User: A cysteine, flanked by valine and leucine in a loop, marks this site on a DUF4144 domain-containing protein from Thaumasiovibrio subtropicus. The binder is an antibody Fv, numbered sequentially along each chain.

The target is: MIGTPQWPCILKLEGDDELLYLHDAQTFVDECKALMTTAGDRVIDSMGQSYSIDLNGEDTPILSPLKTVYTAYQLSQLIQAHEFSKAQVCLTKIQFAAVADAIAALAFSE

The starting Fv is: VH: EVKLQESGPSLVKPSQTLSLTCSVTGDSSRIKFWSWIRQFPGNRLEYMGFVFVGMSPDYNPSLKSRISITRDTSKNQYYLDLNSVTTEDTAVYYCANGGFAYWGQGTTVTVSS VL: DIELTQSPATLSVTPGNSVSISCRASQSLYHEKYGNGLFWYQQKSHESPRLLIKYASTLASGIPSRFSGSGSGTDFTLSINSVETEDLAVYFCQQITEEGITFGGGTKLEIK

Backbone model:
């Protein structure tokens, strides 16, 4: 089943606490061309649905839905780890009411 | 380098609303994490609240009924409103970012009739 | 809220000697991912606070190595090795945890 994620999404690379913001499907495709992804990498959409990335051949990358659906609390922990990897301080008070809010916060990275 | 500047009235009458602005300048001015702290006569520091991009503000429970923290991202400005002030709200007010890593120079507010 | 108790409230020291300032929390500040949410600040007269130590023991950028922090859980110490006259200030501890954000009452360091 080919997933249709709810944009924006985040890209979580396995072993890396820094998260990448994916505004739309084109951004996802562009990032996949720029990065060497692995089987452990995940896309998480604005509803918390997680996806695996399949780059078979030279075709456009495919997102396949996984069982895991992230809660706002779990996304808050991912944002905390992201901020810890880039900056100091105040991490455990970062809490979001919705997954979409946490993902939107990454648009302000940089 | 990031610079923070608090601004607002230096004198407020009891029962009024204290309104302060924190302005941000500098090359790295895209600030995600913002806080307000005050310092009373006698040096005691009190956390007032913070806002992180995408979340509702967090407030010190002791102030929650009277405080509002808002932002205008287009102006890189952050605002503090404290309602129904009394003489016990006389303090130096600071804004800070980076999880309290960078503090403004502070603005003194006296609440007096 | 987590109370932070600093001791002593005031201390005097001759330049070149070392000092230690205590901060005790009413409950543990330890987080299994990020360590102890305890921070130290220096505030000189007529200035805003300046961050010295992050997460109990990590020296903040630009801070001289004569400053150090130690401790875990509920008991924390700021140490100043070989105090200099410029170290005249009030020192505050601060905790940041899911319970809240609070400051210690401050320790005034006087230089003789």
């Amino acid at each position: 089943m080919i997933g249709t994620p709810q944009w924006p999404c985040i890209l979580k690379l396995e072993g890396d606490d820094e998260l990448l913001y994916l505004h739309d499907a084109q951004t996802f495709v562009d990032e996949c061309k720029a990065l060497m992804t692995t089987a452990g990498d995940r896309v998480i959409d604005s509803m918390g649905q997680s996806y695996s990335i399949d780059l078979n051949g030279e075709d456009t990358p495919i997102l396949s839905p996984l069982k895991t659906v992230y809660t706002a609390y779990q996304l808050s922990q991912l944002i905390q780890a992201h901020e810890f990897s880039k900056a100091q301080v105040c991490l455990t008070k970062i809490q979001f009411a919705a997954v979409a809010d946490a993902i939107a916060a990454l648009a302000f990275s940089e | 380098e990031v610079k923070l500047q608090e601004s607002g009235p230096s004198l407020v009458k009891p029962s009024q609303t204290l309104s302060l602005t924190c302005s941000v300048t500098g090359d790295s001015s895209r600030i995600k994490f913002w806080s307000w702290i005050r310092q009373f006569p006698g040096n005691r520091l009190e956390y007032m609240g913070f806002v992180f991009v995408g979340m509702s503000p967090d407030y010190n429970p002791s102030l929650k009924s009277r405080i509002s923290i808002t932002r205008d991202t287009s102006k890189n400005q952050y605002y503090l409103d404290l309602n129904s002030v009394t003489t016990e709200d006389t303090a130096v007010y600071y804004c800070a970012n980076g999880g309290f890593a960078y503090w403004g120079q502070g603005t003194t507010v006296t609440v007096s009739s | 809220d987590i109370e932070l108790t600093q001791s002593p409230a005031t201390l005097s020291v001759t330049p070149g000697n070392s000092v230690s300032i205590s901060c005790r929390a009413s409950q543990s500040l330890y987080h299994e991912k990020y360590g102890n949410g305890l921070f130290w600040y220096q505030q000189k007269s007529h200035e805003s606070p300046r961050l010295l130590i992050k997460y109990a023991s990590t020296l903040a950028s630009g801070i001289p190595s004569r400053f150090s922090g130690s401790g875990s859980g509920t008991d924390f110490t700021l140490s100043i090795n070989s105090v200099e006259t410029e170290d005249l200030a009030v020192y505050f501890c601060q905790q940041i945890t899911e319970e809240g954000i609070t400051f210690g009452g401050g320790t005034k360091l006087e230089i003789k």

What can be said about changing it?

Advisor: Only what computation suggests, since every structure and binding effect here is predicted, not measured. Each variant is compared with the parent sequence, the best design up to that point.

User: Heavy-chain G99 in CDR-H3 only grazes target V89 and C90. What does G99→Y do?

Advisor: Predicted affinity rises sharply, and this becomes the parent sequence. The tyrosine hydrogen-bonds to target E83 and lies against A87, V89 and L91, probably filling space that glycine leaves empty.

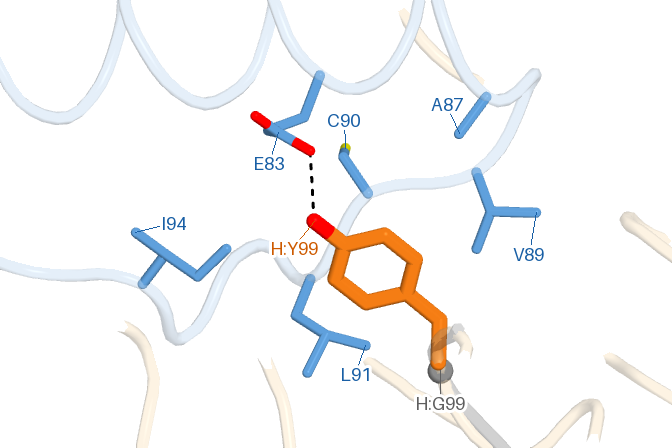
Heavy-chain G99→Y near target E83, V89 and L91, with the old side chain gray, the new one orange and target residues blue. Throughout, dashed lines are the polar contacts of just the one model drawn; a bond that most other predictions lack is treated as absent in the text.

User: Heavy-chain M55 in CDR-H2 touches target I94, Q95 and F96. What about M55→F?

Advisor: Predicted binding is much weaker. The ring keeps F96 but trades I94 and Q95 for D101, A104 and A105. Flexible methionine may follow the target loop better.

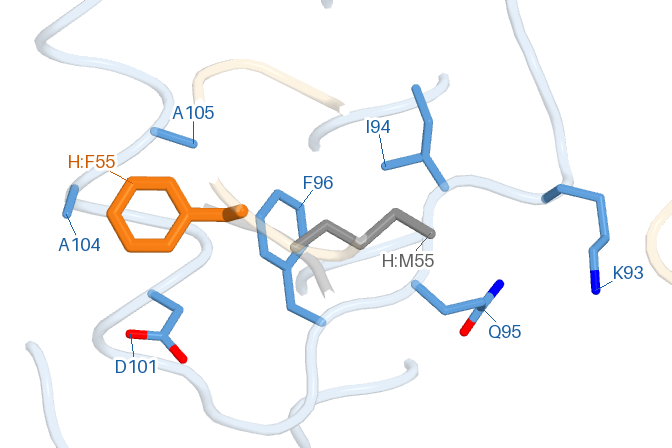
Heavy-chain M55→F with target I94, F96 and D101.

User: Nearby, heavy-chain V53 rests against target A105 and F108. And V53→R?

Advisor: It is predicted to destabilize the complex greatly. Arginine reaches the same residues, but a long, charged side chain probably suits this nonpolar patch poorly.

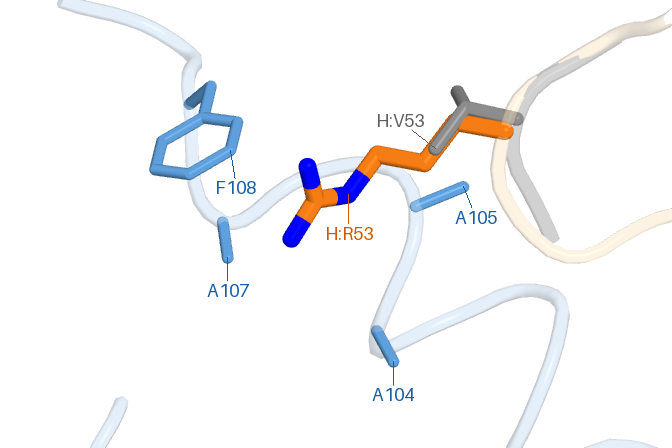
Heavy-chain V53→R beside target A105 and F108.

User: Light-chain G37 in CDR-L1 has no lasting contact with the target. How does G37→Q fare?

Advisor: It is predicted to bind better and joins the parent sequence. The glutamine amide hydrogen-bonds to target T92, which likely explains the gain, and heavy-chain K32 also gains a hydrogen bond to target S109.

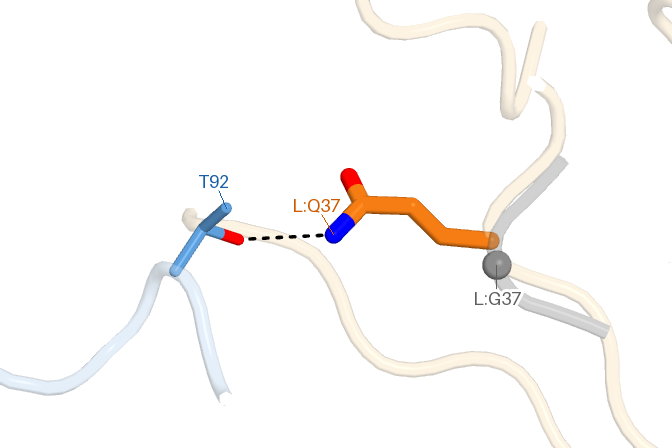
Light-chain G37→Q next to target T92.

User: What about heavy-chain V53→P together with light-chain I96→V in CDR-L3? The old residues touch target A105 and F108, and target L91, respectively.

Advisor: Predicted binding is stronger, so both mutations carry forward. Each keeps its partners, and heavy-chain Y99 now presses on target C90. The fit may be closer, but neither mutation can be credited alone.

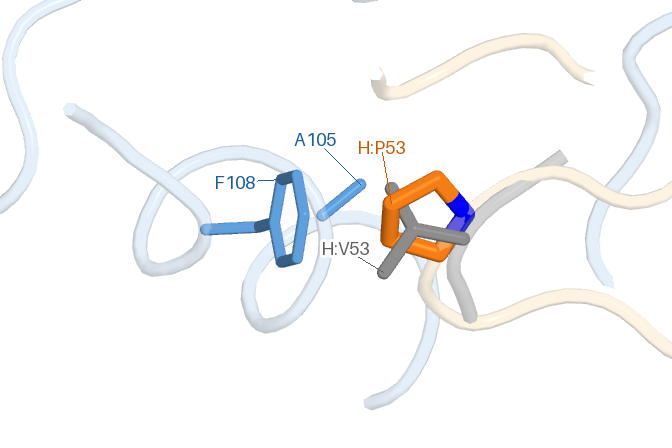
Heavy-chain V53→P against target A105 and F108.

User: Heavy-chain F100 in CDR-H3 leans on target L91. What happens with F100→G?

Advisor: Predicted affinity falls. Glycine makes no persistent contact, which probably leaves the hydrophobic L91 less well covered.

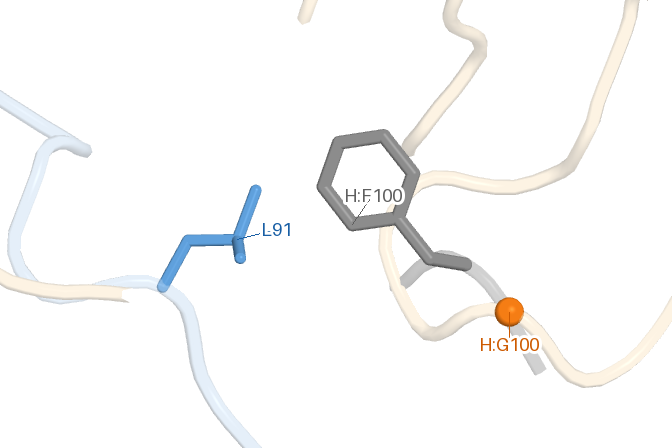
Heavy-chain F100→G near target L91.

User: Heavy-chain F50 in CDR-H2 meets target L91, K93 and I94, and light-chain I101 in CDR-L3 meets K93. What if F50→I and I101→F come together?

Advisor: The variant is predicted to bind far worse. The new isoleucine merely brushes L91, while the new phenylalanine touches L91 and K93. A light-chain ring apparently cannot replace the heavy-chain one, though either mutation could be responsible.

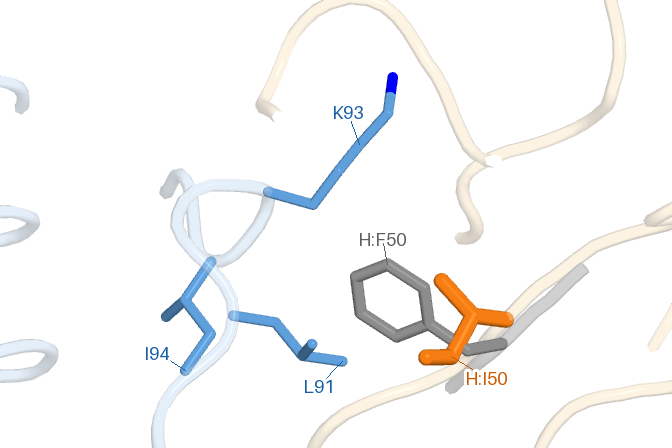
Heavy-chain F50→I with target L91, K93 and I94.

User: And light-chain I101→Y alone, at that same contact with target K93?

Advisor: Predicted binding is weaker. Tyrosine keeps K93 and adds target L91, but heavy-chain F50 loses L91, so the new ring may crowd its neighbor.

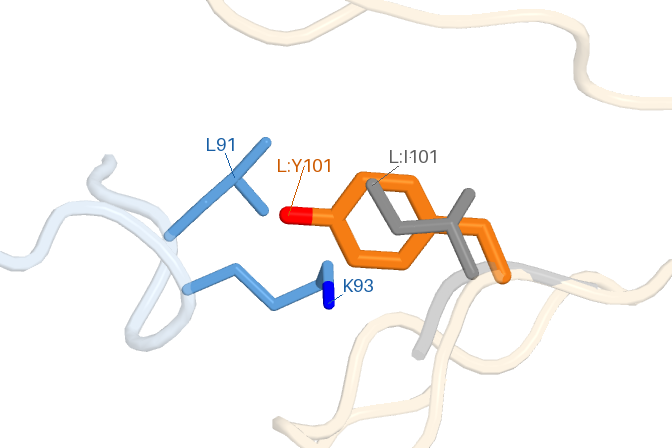
Light-chain I101→Y beside target L91 and K93.

User: Heavy-chain Y99 hydrogen-bonds to target E83 and covers V89, C90 and L91. Light-chain Y34 in CDR-L1 touches target Q80, F84, C90 and T92 and hydrogen-bonds to the A81 backbone. What about Y99→R with Y34→F?

Advisor: Predicted affinity falls steeply. Arginine retains only V89, forming no salt bridge with E83. Phenylalanine preserves the packing but lacks the hydroxyl to bond with A81. Both losses plausibly matter, in unknown proportions.

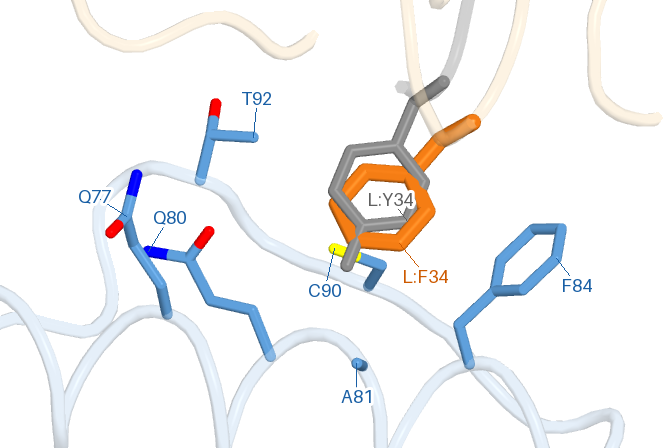
Light-chain Y34→F among target Q80, A81, F84 and T92.

User: Starting again from that tyrosine and its contacts, what does light-chain Y34→I do?

Advisor: It is predicted to destabilize the complex severely. Isoleucine only skims target T92, and neighboring light-chain K33 loses its salt bridge to target D17. The branched side chain seems too short to span the site.

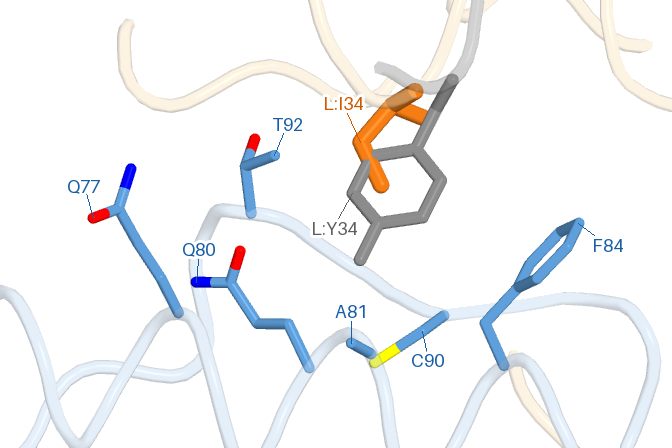
Light-chain Y34→I near target F84 and T92.

User: And light-chain Y34→L in the same spot?

Advisor: This is predicted to bind worse, though less drastically. Leucine holds target F84 alone, and the D17 salt bridge again disappears. Hydrophobicity seems insufficient without tyrosine's reach and hydroxyl.

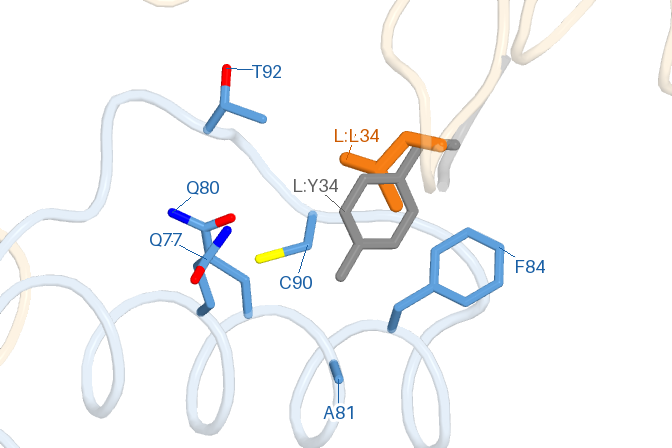
Light-chain Y34→L near target A81 and F84.

User: What about heavy-chain F50→N with light-chain K54→L? F50 covers target L91, K93 and I94, while K54, a framework residue, grazes target Q88.

Advisor: Predicted binding is far weaker. Leucine picks up target V89, but the small, polar asparagine makes no stable contact. Losing the ring is the likelier cause, although the pairing leaves that open.

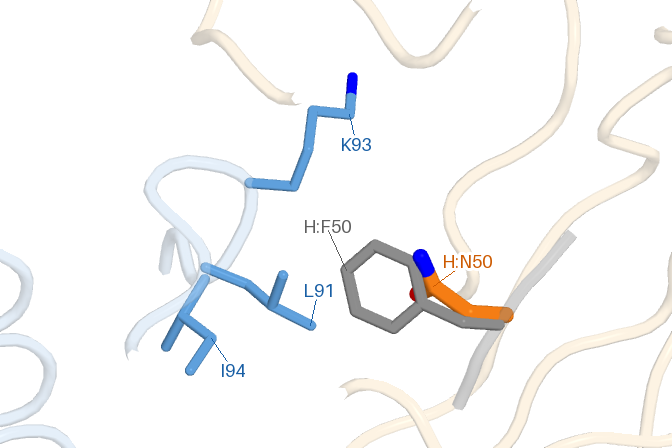
Heavy-chain F50→N with target L91, K93 and I94.

User: Heavy-chain G54 in CDR-H2 lightly touches target F96 and D101, as light-chain T97 in CDR-L3 does target T92 and K93. How do G54→H and T97→E fare together?

Advisor: Predicted affinity is about unchanged, and the parent sequence stays. Histidine settles against target D101, A104 and A105, while glutamate remains peripheral. Light-chain E98 loses a hydrogen bond to target Y73 and gains a backbone one to K93, so gains and losses may cancel.

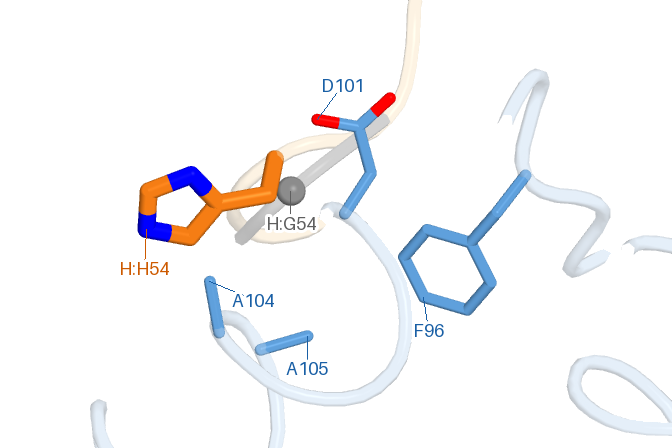
Heavy-chain G54→H beside target D101, A104 and A105.

User: Heavy-chain P53 sits against target A105 and F108. What does P53→Y do?

Advisor: Predicted affinity falls, even though tyrosine keeps both and adds A104. Together with the arginine result, this suggests the patch prefers something compact.

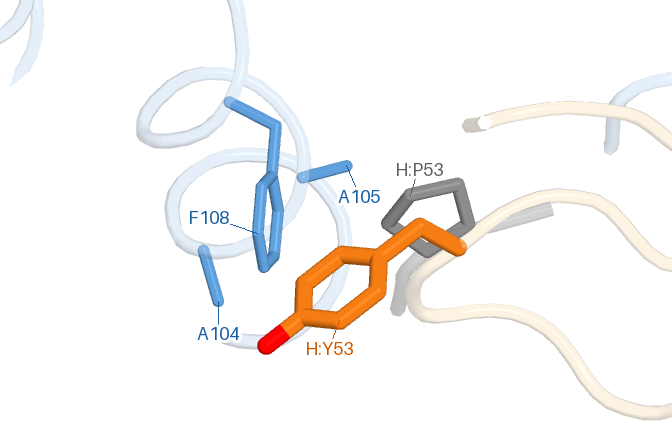
Heavy-chain P53→Y against target A104, A105 and F108.

User: Heavy-chain K32 in CDR-H1 forms a salt bridge with target E83 and touches F108. What about K32→W?

Advisor: It is predicted to destabilize the complex. Tryptophan contacts F108 and S109 and hydrogen-bonds to the F108 backbone, but the salt bridge goes, as does heavy-chain R30's contact with F108. Its bulk may disturb the surrounding fit.

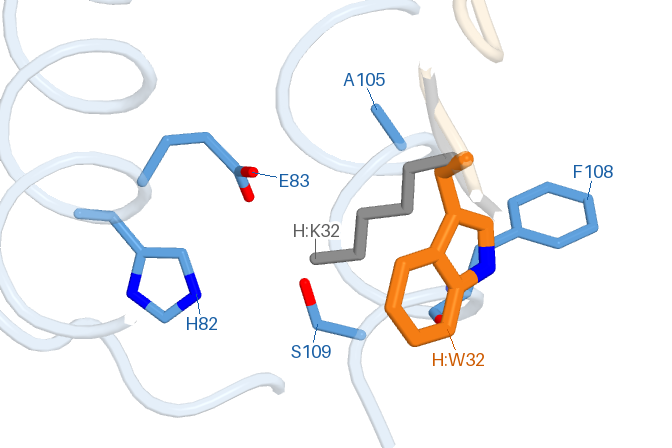
Heavy-chain K32→W near target E83, F108 and S109.

User: And heavy-chain K32→L, replacing that same lysine?

Advisor: Predicted binding holds about level, so the lysine stays. Leucine lies against target F108 and S109 with no salt bridge. The charge therefore seems dispensable when a medium-sized side chain supplies packing.

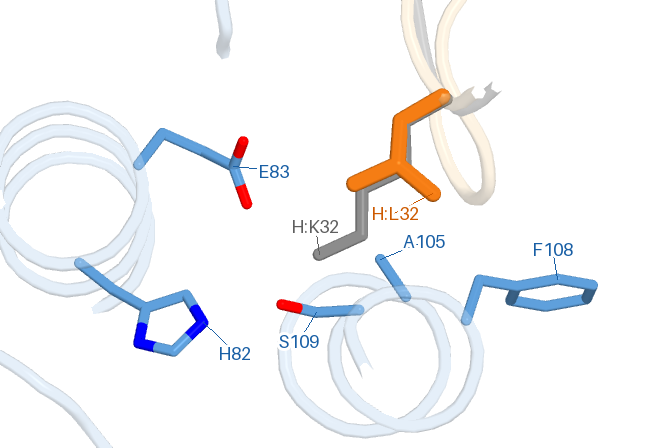
Heavy-chain K32→L near target E83, F108 and S109.

User: Light-chain H31 in CDR-L1 touches target T92. How does H31→Y fare?

Advisor: It is predicted to bind much worse. Tyrosine still touches T92, so local contacts do not explain it. Heavy-chain F50, Y99 and F100 lose target I94, C90 and L91, respectively, hinting at a wider shift.

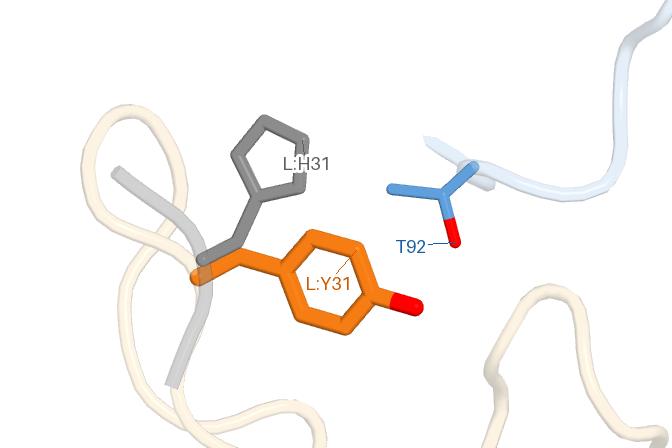
Light-chain H31→Y next to target T92.

User: What about heavy-chain K32→S with heavy-chain F50→Y? The lysine engages target E83 and F108, and the phenylalanine L91, K93 and I94.

Advisor: Predicted affinity drops sharply. Serine hardly reaches E83, and tyrosine keeps only L91. Serine may be too small and the added hydroxyl awkward, but their effects cannot be separated.

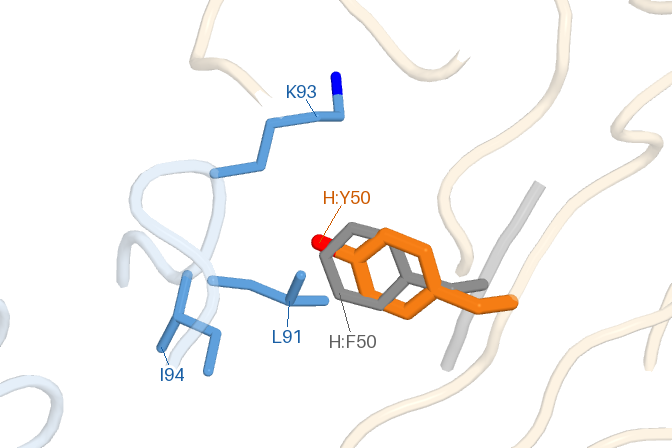
Heavy-chain K32→S and F50→Y form this variant, with the latter shown near target L91, K93 and I94.

User: Which design comes out best overall?

Advisor: The one with heavy-chain G99→Y and V53→P and light-chain G37→Q and I96→V. It is predicted to bind far better than the start, and its modelled interface is confident.

Its sequences are: VH: EVKLQESGPSLVKPSQTLSLTCSVTGDSSRIKFWSWIRQFPGNRLEYMGFVFPGMSPDYNPSLKSRISITRDTSKNQYYLDLNSVTTEDTAVYYCANGYFAYWGQGTTVTVSS VL: DIELTQSPATLSVTPGNSVSISCRASQSLYHEKYGNQLFWYQQKSHESPRLLIKYASTLASGIPSRFSGSGSGTDFTLSINSVETEDLAVYFCQQVTEEGITFGGGTKLEIK

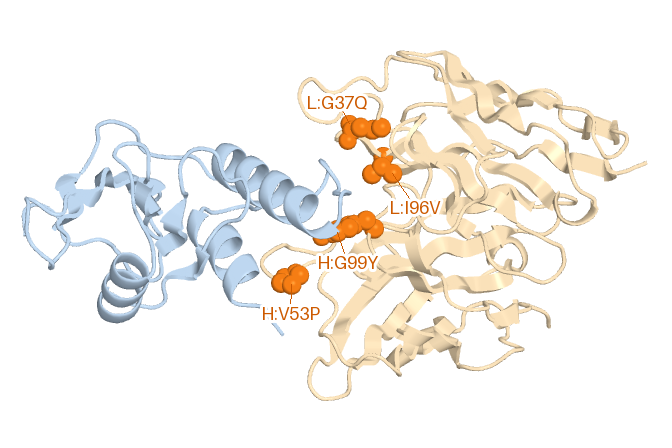
The whole final complex, with the target pale blue, the binder pale orange and side chains that differ from the start as orange spheres.

User: So what does this target want from a binder?

Advisor: The predictions favor aromatic side chains around the target loop from V89 to I94. Heavy-chain Y99 covers the loop while bonding to target E83, and heavy-chain F100 rests on target L91. Heavy-chain F50 also looks worth keeping, although it only changes alongside other mutations. Light-chain Y34 supplies both a ring against target F84 and a hydroxyl for the A81 backbone, and target T92 favors a hydrogen-bond partner such as light-chain Q37.

Elsewhere, the predictions favor a compact nonpolar residue at heavy-chain 53, flexible methionine at heavy-chain 55, and lysine or leucine at heavy-chain 32. They argue against arginine at heavy-chain 53, aliphatic replacements for light-chain Y34, and large rings at heavy-chain 32, 53 and 55 or light-chain 31 and 101, even when those rings add contacts.